# Covering a Basic Patch: Mutations at a Designed Interface

## The surface being covered

The target is the CGNR zinc finger domain-containing protein from Bacillus, and the binder is a designed miniprotein of 63 residues.

Target sequence: MDKQTYFPLISGDISIDLINTEVIRWGTKHELLTDTEKLNDWLHILSEHNPSLKWLLTHKTDTLLNEDLKQLLLFRDSLRTLFEKNIQKQGVIESVHIEEIQLLANTVSYSFQLFHDTIIPIPNGTFYECIQSLIALNVLQLIANNQLQYLRHCQNEACILLFLDKTGRRKWCSMKICGNRNKVTKHVKNKKK

Starting design: QLPPFTEDEEDWLEQLRDEARQEGQTPREYARQYGLIPEDVFELIDNDPELKRAFRRYMGEDR

Computed backbone of the complex, before any changes:
């Protein structure tokens, strides 16, 4: 399977893209981050649009272990639970959960680099600690910018993917994943009757 | 006068348009790449002035 099409990557933040590495196939949950090789593939793809992650991958001196993957998947599951509650409560996150995320973000120190027109926060810690911190930082940014009010489930009942609907017009996670192939065809052929 | 597409179909077309633009593609290129609208359906749309006009409007293909 092509690495570029293996992950949904439906235009979101790294925290949401992490949640969306668990998908529905054949009516059951399916894990996309099956091993450290898949995790590395995922990180490299995301780094094309995340300068902090690109810096980290370029300068890393250690590798991610199977135990790091297990820890990441537990973090993913806790984030899904938190985000699901947010959808039910229309964007409200309890302060105790914000404090937990802050602790995770603050497990490493940050340096900052100016590169062209962008300030790049650089986490300083082990490879896994940096990944976890960048994900936690993204959650804090979503909260600070009031973005979680736009968090939605896909309207396909068989789909568990989450996304931010900033326009108010996005009903499905992605047309390529959940776009009904019969929508326009049925209309056009019915008009001919 | 009835509209050529229903509101649900309009939302579908508009999301397709928005996603195509995000990927730097025309809506027709995007729909073809992912099998969202078959070629024979495009031909039917293009040969019906009312459907063609509606498709252009919701897909953002106005001149």
């Amino acid at each position: 399977m092509d690495k570029q099409t293996y992950f949904p990557l439906i235009s979101g933040d790294i925290s949401i893209d992490l949640i969306n590495t668990e998908v529905i196939r054949w009516g059951t949950k399916h894990e996309l981050l099956t091993d450290t090789e898949k995790l590395n593939d995922w990180l490299h793809i995301l780094s094309e649009h995340n300068p902090s992650l690109k810096w980290l991958l370029t300068h890393k001196t250690d590798t991610l272990l199977n135990e790091d993957l297990k820890q990441l998947l537990l973090f993913r599951d806790s984030l899904r639970t938190l985000f699901e509650k947010n959808i039910q409560k229309q964007g409200v996150i309890e302060s105790v959960h914000i404090e937990e995320i802050q602790l995770l973000a603050n497990t490493v120190s940050y340096s900052f680099q100016l590169f062209h027109d962008t300030i790049i926060p650089i986490p300083n810690g082990t490879f896994y600690e940096c990944i976890q911190s960048l994900i936690a930082l993204n959650v804090l940014q979503l909260i600070a910018n009031n973005q979680l009010q736009y968090l939605r489930h896909c309207q396909n009942e068989a789909c568990i993917l989450l996304f931010l609907d900033k326009t108010g017009r996005r009903k499905w996670c992605s047309m390529k994943i959940c776009g009904n192939r019969n929508k326009v065809t049925k209309h056009v052929k019915n008009k001919k009757k | 006068q009835l509209p050529p597409f229903t509101e649900d179909e309009e939302d579908w077309l508009e999301q397709l348009r928005d996603e195509a633009r995000q990927e730097g593609q025309t809506p027709r290129e995007y729909a073809r790449q992912y099998g969202l609208i078959p070629e024979d359906v495009f031909e039917l749309i293009d040969n019906d002035p009312e459907l063609k006009r509606a498709f252009r409007r919701y897909m953002g293909e106005d001149r």

The binder covers the last stretch of the target chain, from R169 to K193. This surface is strongly basic. R169, R170, K171 and R181 lie in loops, while K176, K183, K189 and K191 lie in helices. Between these charges are less polar places to rest a side chain: W172, M175, V184 and V188.

The starting design answers with acids and greasy residues. On its first helix, D8, D11, D18 and E23 form salt bridges with the target's lysines and arginines, and W12 sits among W172, M175, N180, K183 and V184. L36, in a loop, and V41, L44 and I45, on helix 3, add further nonpolar contact.

Every structure and every verdict here comes from computation; no experiment stands behind any of them. Each design below is compared with the incumbent, the best design so far, which at first is the starting design.

## The acidic face of helix 1

What happens when the incumbent takes a D to I mutation at position 11, on helix 1 of the binder?

Result: the design is less likely to bind, by the model, and the incumbent stays. D11 packs on the target's K171 and forms a salt bridge with it. I11 still packs on K171, and on R169 too, but the salt bridge is gone. Nearby, R169 changes partner from the binder's D18 to its E14. A likely reason is that isoleucine has no charge to offer a lysine.

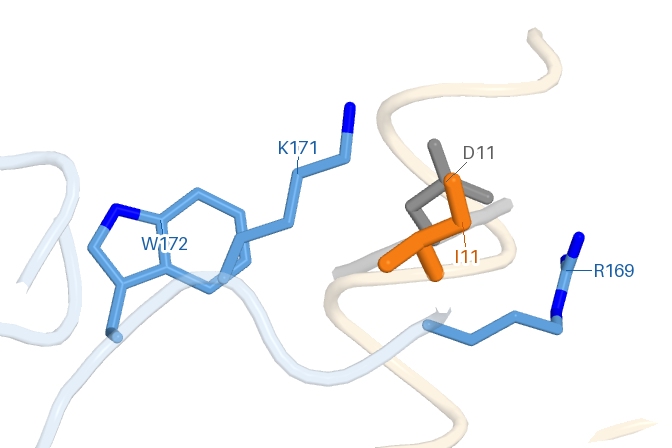
D to I at position 11, with the old side chain in gray, the new one in orange and target residues R169, K171 and W172 in blue. In every panel, a dashed line is a polar contact in that particular model; the description keeps to bonds found in a majority of the models.

One helical turn earlier is another aspartate. How does the incumbent fare with D to A at position 8?

Result: by the model this design is also less likely to bind, so D8 is kept. D8 forms salt bridges with both K171 and K183 of the target; A8 makes only marginal contact with W172 and K183. The binder's F55 gains packing on V184, H187 and V188, yet the design still ranks lower. The inference is again about charge: alanine leaves two lysines without their acidic partner.

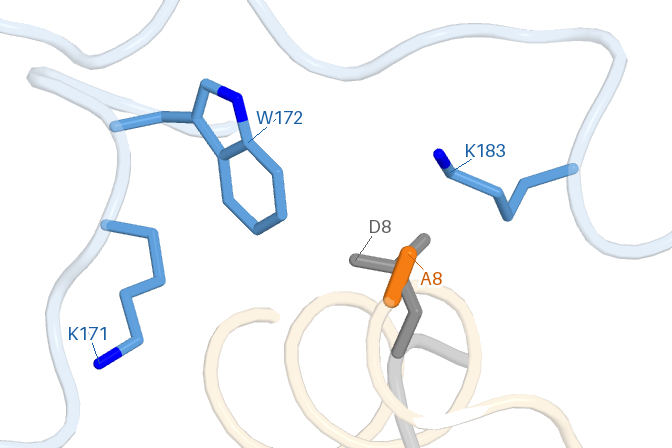
D to A at position 8, shown with target residues K171, W172 and K183.

## The end of helix 1 and the loop at L36

Two mutations now arrive together: E to D at position 23, near the end of helix 1, and L to Y at position 36, in the loop before helix 3. Does the pair help?

Result: the design is much less likely to bind, by the model, and neither mutation is kept. In the incumbent, E23 forms a salt bridge with K176, and L36 packs on M175, G179 and R181. The new complex has no trustworthy placement, so its contacts cannot be read. Aspartate keeps the charge on a shorter chain and tyrosine is bulkier than leucine; either change could matter, and this design cannot separate them.

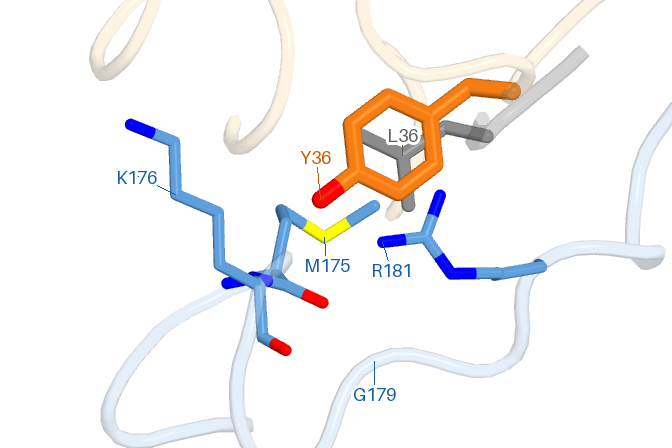
L to Y at position 36, shown with target residues M175, K176, G179 and R181.

## The aromatic centre of helix 1

W12 touches more of the target than any other binder side chain. Can a different aromatic residue, Y at position 12, stand in for it?

Result: no; the design is much less likely to bind, by the model, and W12 stays. The tryptophan packs on W172, M175, N180, K183 and V184, and its side chain hydrogen-bonds to the backbone of N180. With tyrosine, the model does not settle on a reliable arrangement. One plausible reason is size, since tyrosine has a smaller ring system to fill the same space.

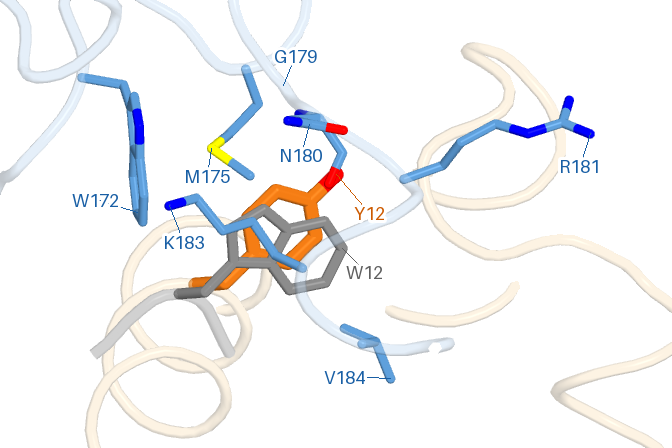
W to Y at position 12, shown with target residues W172, M175, G179, N180, R181, K183 and V184.

## Helix 1 beside M175 and R169

What does shortening an acid do, with E to D at position 19 on helix 1?

Result: this design is more likely to bind, by the model, and becomes the new incumbent, so D19 is carried forward. E19 packs on S174 and M175, and its side chain hydrogen-bonds to the backbone of M175. D19 keeps that hydrogen bond and the packing on M175, giving up only S174. Meanwhile Y30, on helix 2 of the binder, gains packing on M175 and a side-chain hydrogen bond to the backbone of K176. The salt bridge to R169 passes from D18 to E14. The shorter acid may simply leave more room for Y30.

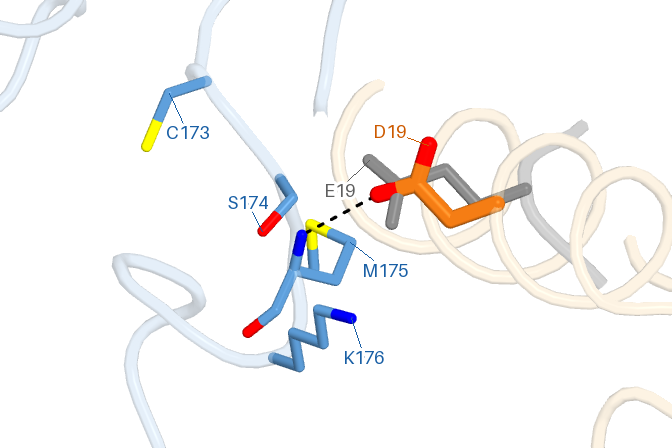
E to D at position 19, shown with target residues C173, S174, M175 and K176.

In the new incumbent E14 holds a salt bridge with R169. Is that acid needed, or will M do at position 14?

Result: the design is about as likely to bind as the incumbent, by the model, so E14 is retained. M14 packs on R169 where the glutamate paired with it, and D18 takes up the salt bridge to the same arginine. The likely reading is that a neighbouring acid covers for the lost charge.

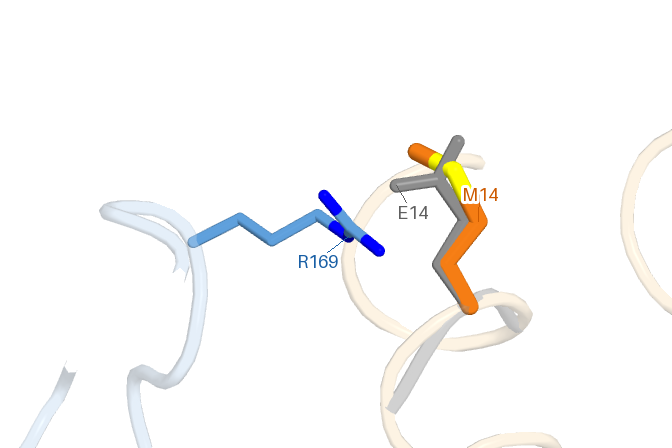
E to M at position 14, shown with target residue R169.

## W12 and L36, one at a time

Here the aromatic ring at position 12 is kept but loses all polarity: W to F. Is that acceptable?

Result: the design is less likely to bind, by the model, and W12 remains. F12 packs on all the residues the tryptophan touched, plus G179, but it cannot make the hydrogen bond to the backbone of N180. Elsewhere D8 loses its salt bridge with K171, while D18 gains one with R169. As with tyrosine, a smaller ring is a reasonable explanation.

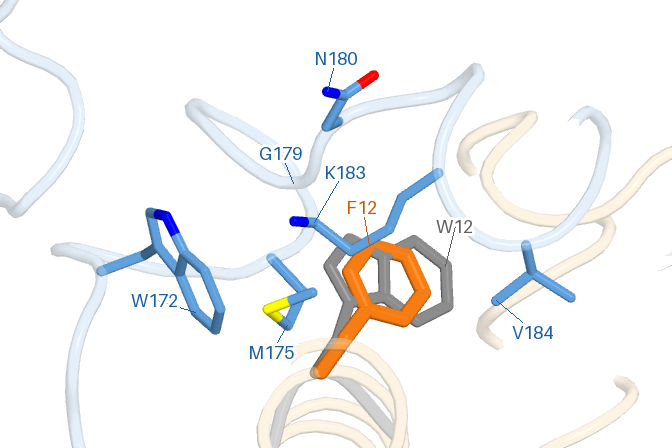
W to F at position 12, shown with target residues W172, M175, G179, N180, K183 and V184.

Position 36 now changes alone, from L to S. What does the loop lose?

Result: a great deal. The design is much less likely to bind, by the model, and L36 is kept. The leucine packs on M175, G179 and R181, and no dependable placement exists for the serine. The probable cause is that serine is small and polar, a poor substitute for a greasy side chain beside M175.

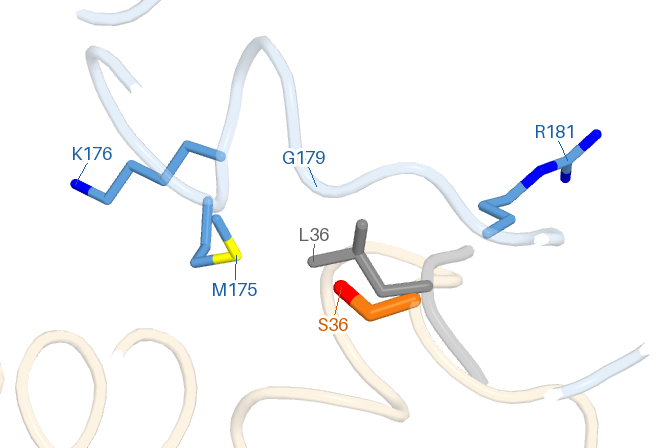
L to S at position 36, shown with target residues M175, K176, G179 and R181.

## Helix 1 and its partners on other helices

Do subtle reshapings matter? This design combines L to I at position 16, on helix 1, with V in place of L at position 51, on helix 4.

Result: it is much less likely to bind, by the model, and both leucines stay. L16 packs on M175, whereas L51 has only slight contact with H187 and V188 in this incumbent. Both replacements are still greasy, the new pose is unreliable, and the contacts do not explain so large a drop or say which mutation causes it.

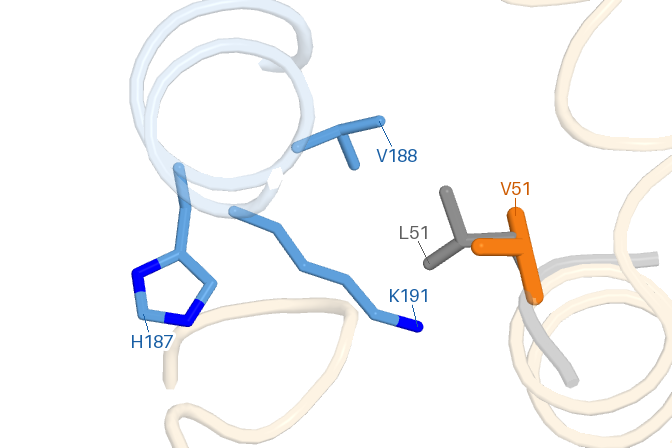
L to V at position 51, shown with target residues H187, V188 and K191.

Next come Q to S at position 15, on helix 1, and Y to L at position 34, on helix 2. Can the incumbent absorb both?

Result: by the model, this design is much less likely to bind, and neither mutation is adopted. Q15 packs on R170, W172 and M175, and its side chain hydrogen-bonds to the backbone of K171 and W172. Y34 packs on K176, while its own backbone hydrogen-bonds to R181. No reliable new pose is available. Serine is probably too short to replace the glutamine's contacts, but the share owed to Y34 is unknown.

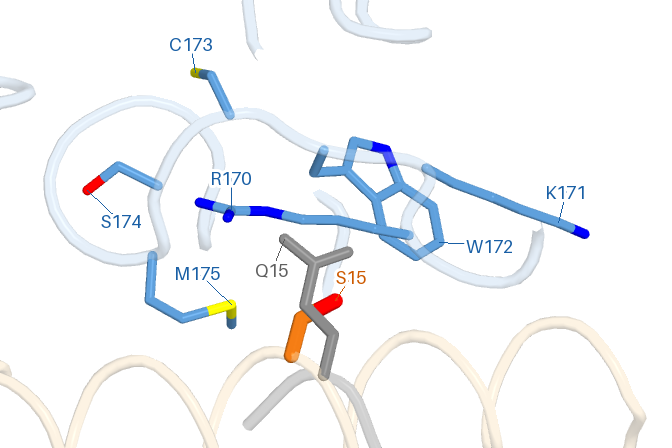
Q to S at position 15, shown with target residues R170, K171, W172, C173, S174 and M175.

Y34 lies against a lysine, so an acid there might seem attractive. What of Y to E at position 34, together with F to Y at position 5 in the N-terminal loop?

Result: the design is much less likely to bind, by the model, and the incumbent is unchanged. F5 packs on H187 and Y34 on K176; the contacts that replace them cannot be trusted. Glutamate brings a suitable charge for K176 but gives up the aromatic ring, which may be the greater loss. The two mutations remain entangled.

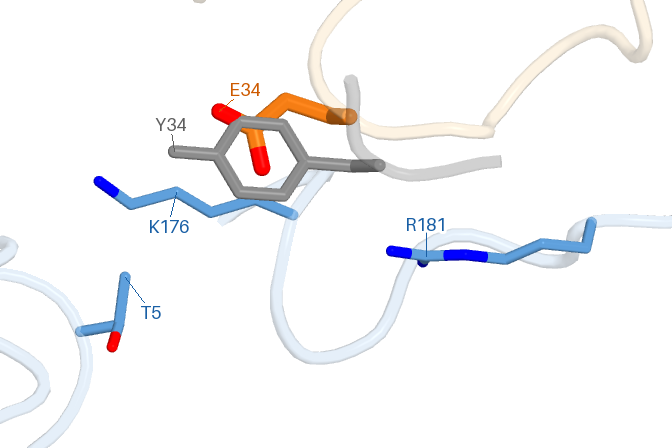
Y to E at position 34, shown with target residues T5, K176 and R181.

Does a shorter acid change the picture? Here Y to D at position 34 is paired with E to D at position 14.

Result: this design too is much less likely to bind, by the model, and is set aside. E14 pairs with R169 and Y34 packs on K176, but the model offers no firm pose for the new pair. Position 14 tolerated methionine earlier, though that does not test aspartate. Losing the ring at 34 is a possible cause, not an isolated one.

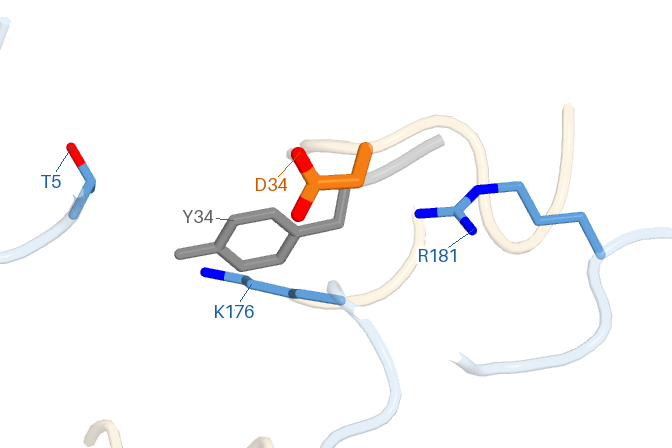
Y to D at position 34, shown with target residues T5, K176 and R181.

## W12 with helix 3, and Y34 with L36

Tyrosine returns at position 12, now in the newer incumbent and alongside D to S at position 40, on helix 3. How does this design rank?

Result: it is much less likely to bind, by the model, and W12 and D40 both stay. This time the pose is readable. Y12 packs on everything W12 did, plus G179, and keeps the side-chain hydrogen bond to the backbone of N180. D40 loses its salt bridge with K189, and S40 finds no steady partner. The contacts at position 12 therefore do not account for the fall, although tyrosine alone also ranked far down in the earlier incumbent.

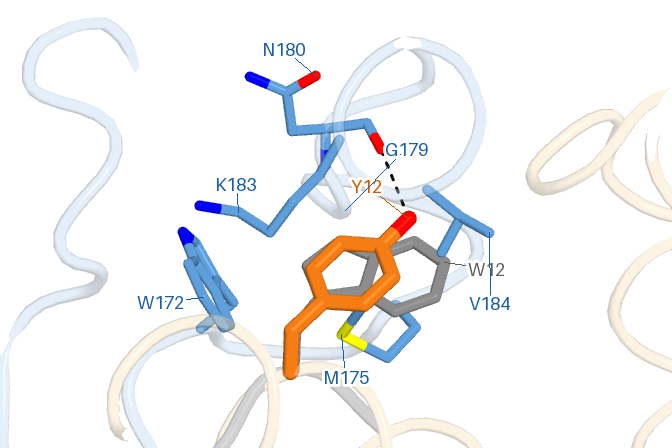
W to Y at position 12, shown with target residues W172, M175, G179, N180, K183 and V184.

A gentler change at position 34 is Y to F, which removes only a hydroxyl. It comes with L to Y at position 36. Does the incumbent accept them?

Result: the design is much less likely to bind, by the model, and neither is kept. Y34's known contacts are packing on K176 and a hydrogen bond from its own backbone, neither of which obviously requires the hydroxyl. The bulkier tyrosine at 36 may be at fault, but there is no reliable pose to confirm it.

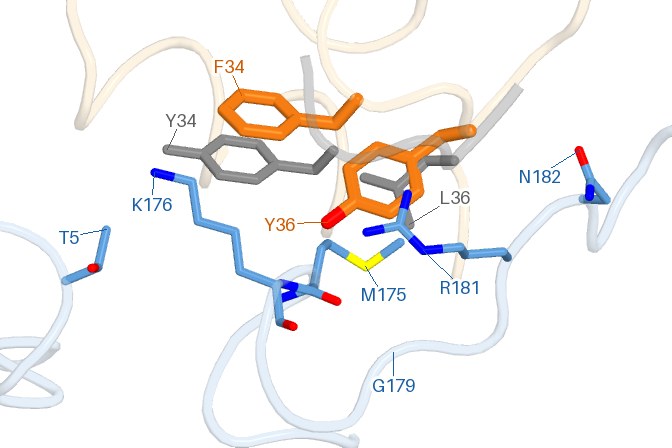
Y to F at position 34 and L to Y at position 36, shown with target residues T5, M175, K176, G179, R181 and N182.

## Q15, Y30 and the contact at position 41

Would more greasy surface on helix 1 make up for a smaller residue on helix 3? The design has Q to F at position 15 and V to A at position 41.

Result: it is much less likely to bind, by the model, so Q15 and V41 remain. F15 packs on R169, R170 and M175 but loses W172 and the hydrogen bonds to the backbone of K171 and W172. A41 keeps T185 and loses V188. The disturbance spreads: D11 gives up its salt bridge with K171, and W12 no longer packs on W172. Phenylalanine's inability to hydrogen-bond is a likely contributor, with alanine's small size perhaps another.

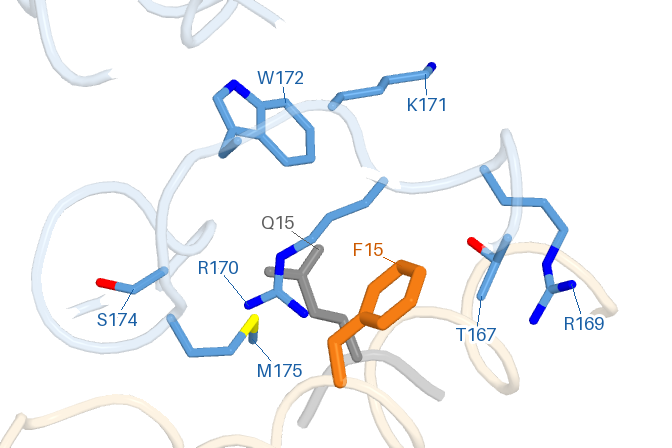
Q to F at position 15, shown with target residues T167, R169, R170, K171, W172, S174 and M175.

Y30 gained its contacts when D19 came in. What if it becomes Q at position 30?

Result: the design is much less likely to bind, by the model, and Y30 stays. The tyrosine packs on M175 and its side chain hydrogen-bonds to the backbone of K176; the glutamine only grazes M175. E23 also loses its salt bridge with K176, while L44 gains packing on K192. Glutamine is polar but lacks the aromatic ring, which probably suits M175 better.

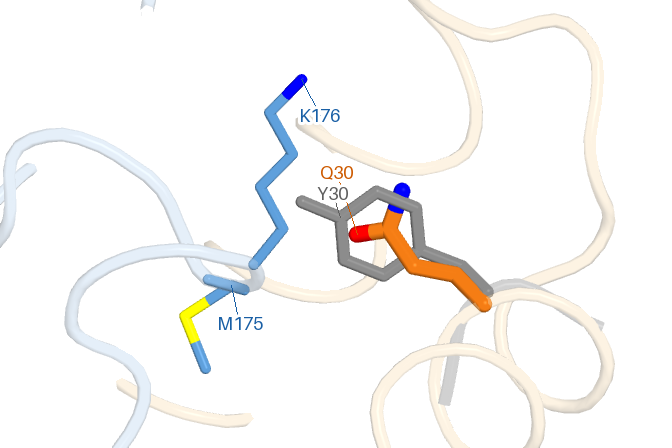
Y to Q at position 30, shown with target residues M175 and K176.

## The N-terminal loop and helix 3

Two distant positions change together: P to K at position 3, in the N-terminal loop, and V to I at position 41, on helix 3. What is the combined effect?

Result: the design is much more likely to bind, by the model, and both mutations pass into the new incumbent. P3's backbone hydrogen-bonds to H187; K3's backbone hydrogen-bonds to K191 instead, and the residue also packs on K191 and K193. I41 packs on T185 and V188, exactly as V41 did. The larger isoleucine may fill that greasy spot better, but the gain cannot be divided between the two mutations.

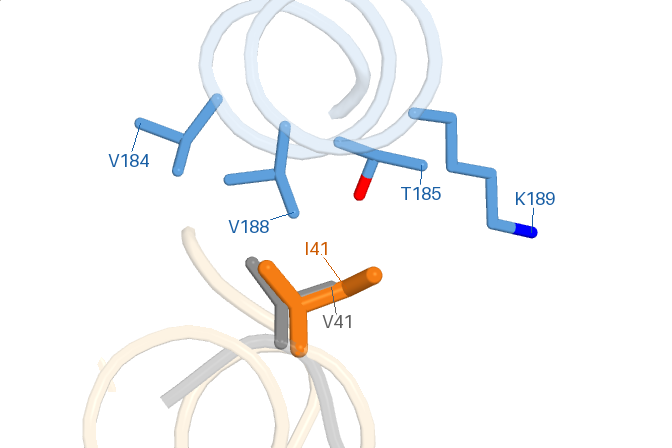
V to I at position 41, shown with target residues V184, T185, V188 and K189.

## Helix 1 beside H187

E9 lies near the start of helix 1. Does reversing its charge, E to K at position 9, suit this incumbent?

Result: the design is much less likely to bind, by the model, and E9 is kept. The glutamate packs on K183 and H187 and hydrogen-bonds to H187. The lysine has no trustworthy pose, but a positive charge here would probably be repelled by K183.

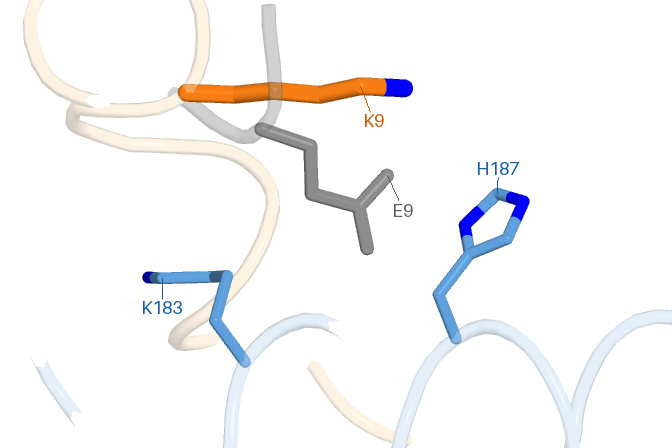
E to K at position 9, with the variant laid onto the earlier design's pose and target residues K183 and H187 shown.

## The best design

The overall best is the incumbent carrying K3, D19 and I41. By the model it is much more likely to bind than the starting design.

Final design: QLKPFTEDEEDWLEQLRDDARQEGQTPREYARQYGLIPEDIFELIDNDPELKRAFRRYMGEDR

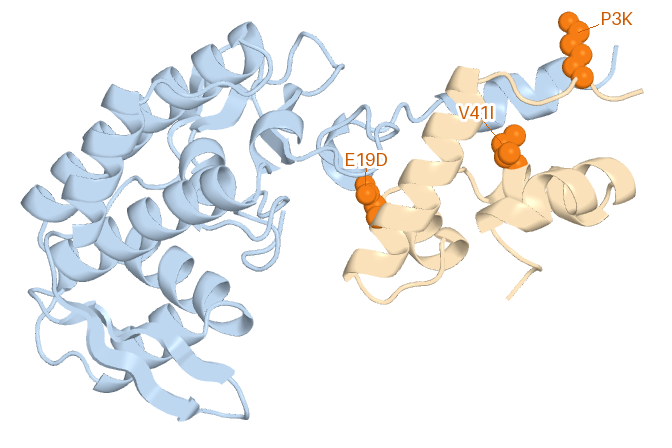
The whole final complex, with the target in pale blue, the binder in pale orange and the side chains that differ from the start as orange spheres.

## What this target wants from a binder

The predictions favor acids facing the basic patch. D8 and D11 each lose ground when replaced by an uncharged residue, and E9 loses far more when made positive. Not every acid counts equally: E14 can become methionine at little predicted cost, with D18 nearby to pair with R169. Length matters as well, since aspartate is preferred to glutamate at position 19.

They also favor a tryptophan at position 12, where both phenylalanine and tyrosine rank lower even when most contacts survive. Position 30 wants its tyrosine, for M175 and the backbone of K176, and position 36 wants a leucine rather than a serine.

Other lessons carry more doubt because mutations came together. Every design that changes Y34 or Q15 falls sharply, always with a second mutation present, so keeping both is prudent rather than proven. At position 41, isoleucine appears in the best design and alanine in a poor one, which hints at a wish for greasy bulk against V188. K3 shows that a lysine can sit near this basic surface, at least where its backbone makes the hydrogen bond, but its own share of the gain is unknown.

What the predictions warn against is a positive charge beside K183, a small or polar residue in the greasy contacts around M175, and giving up the acids that face K171 and K183.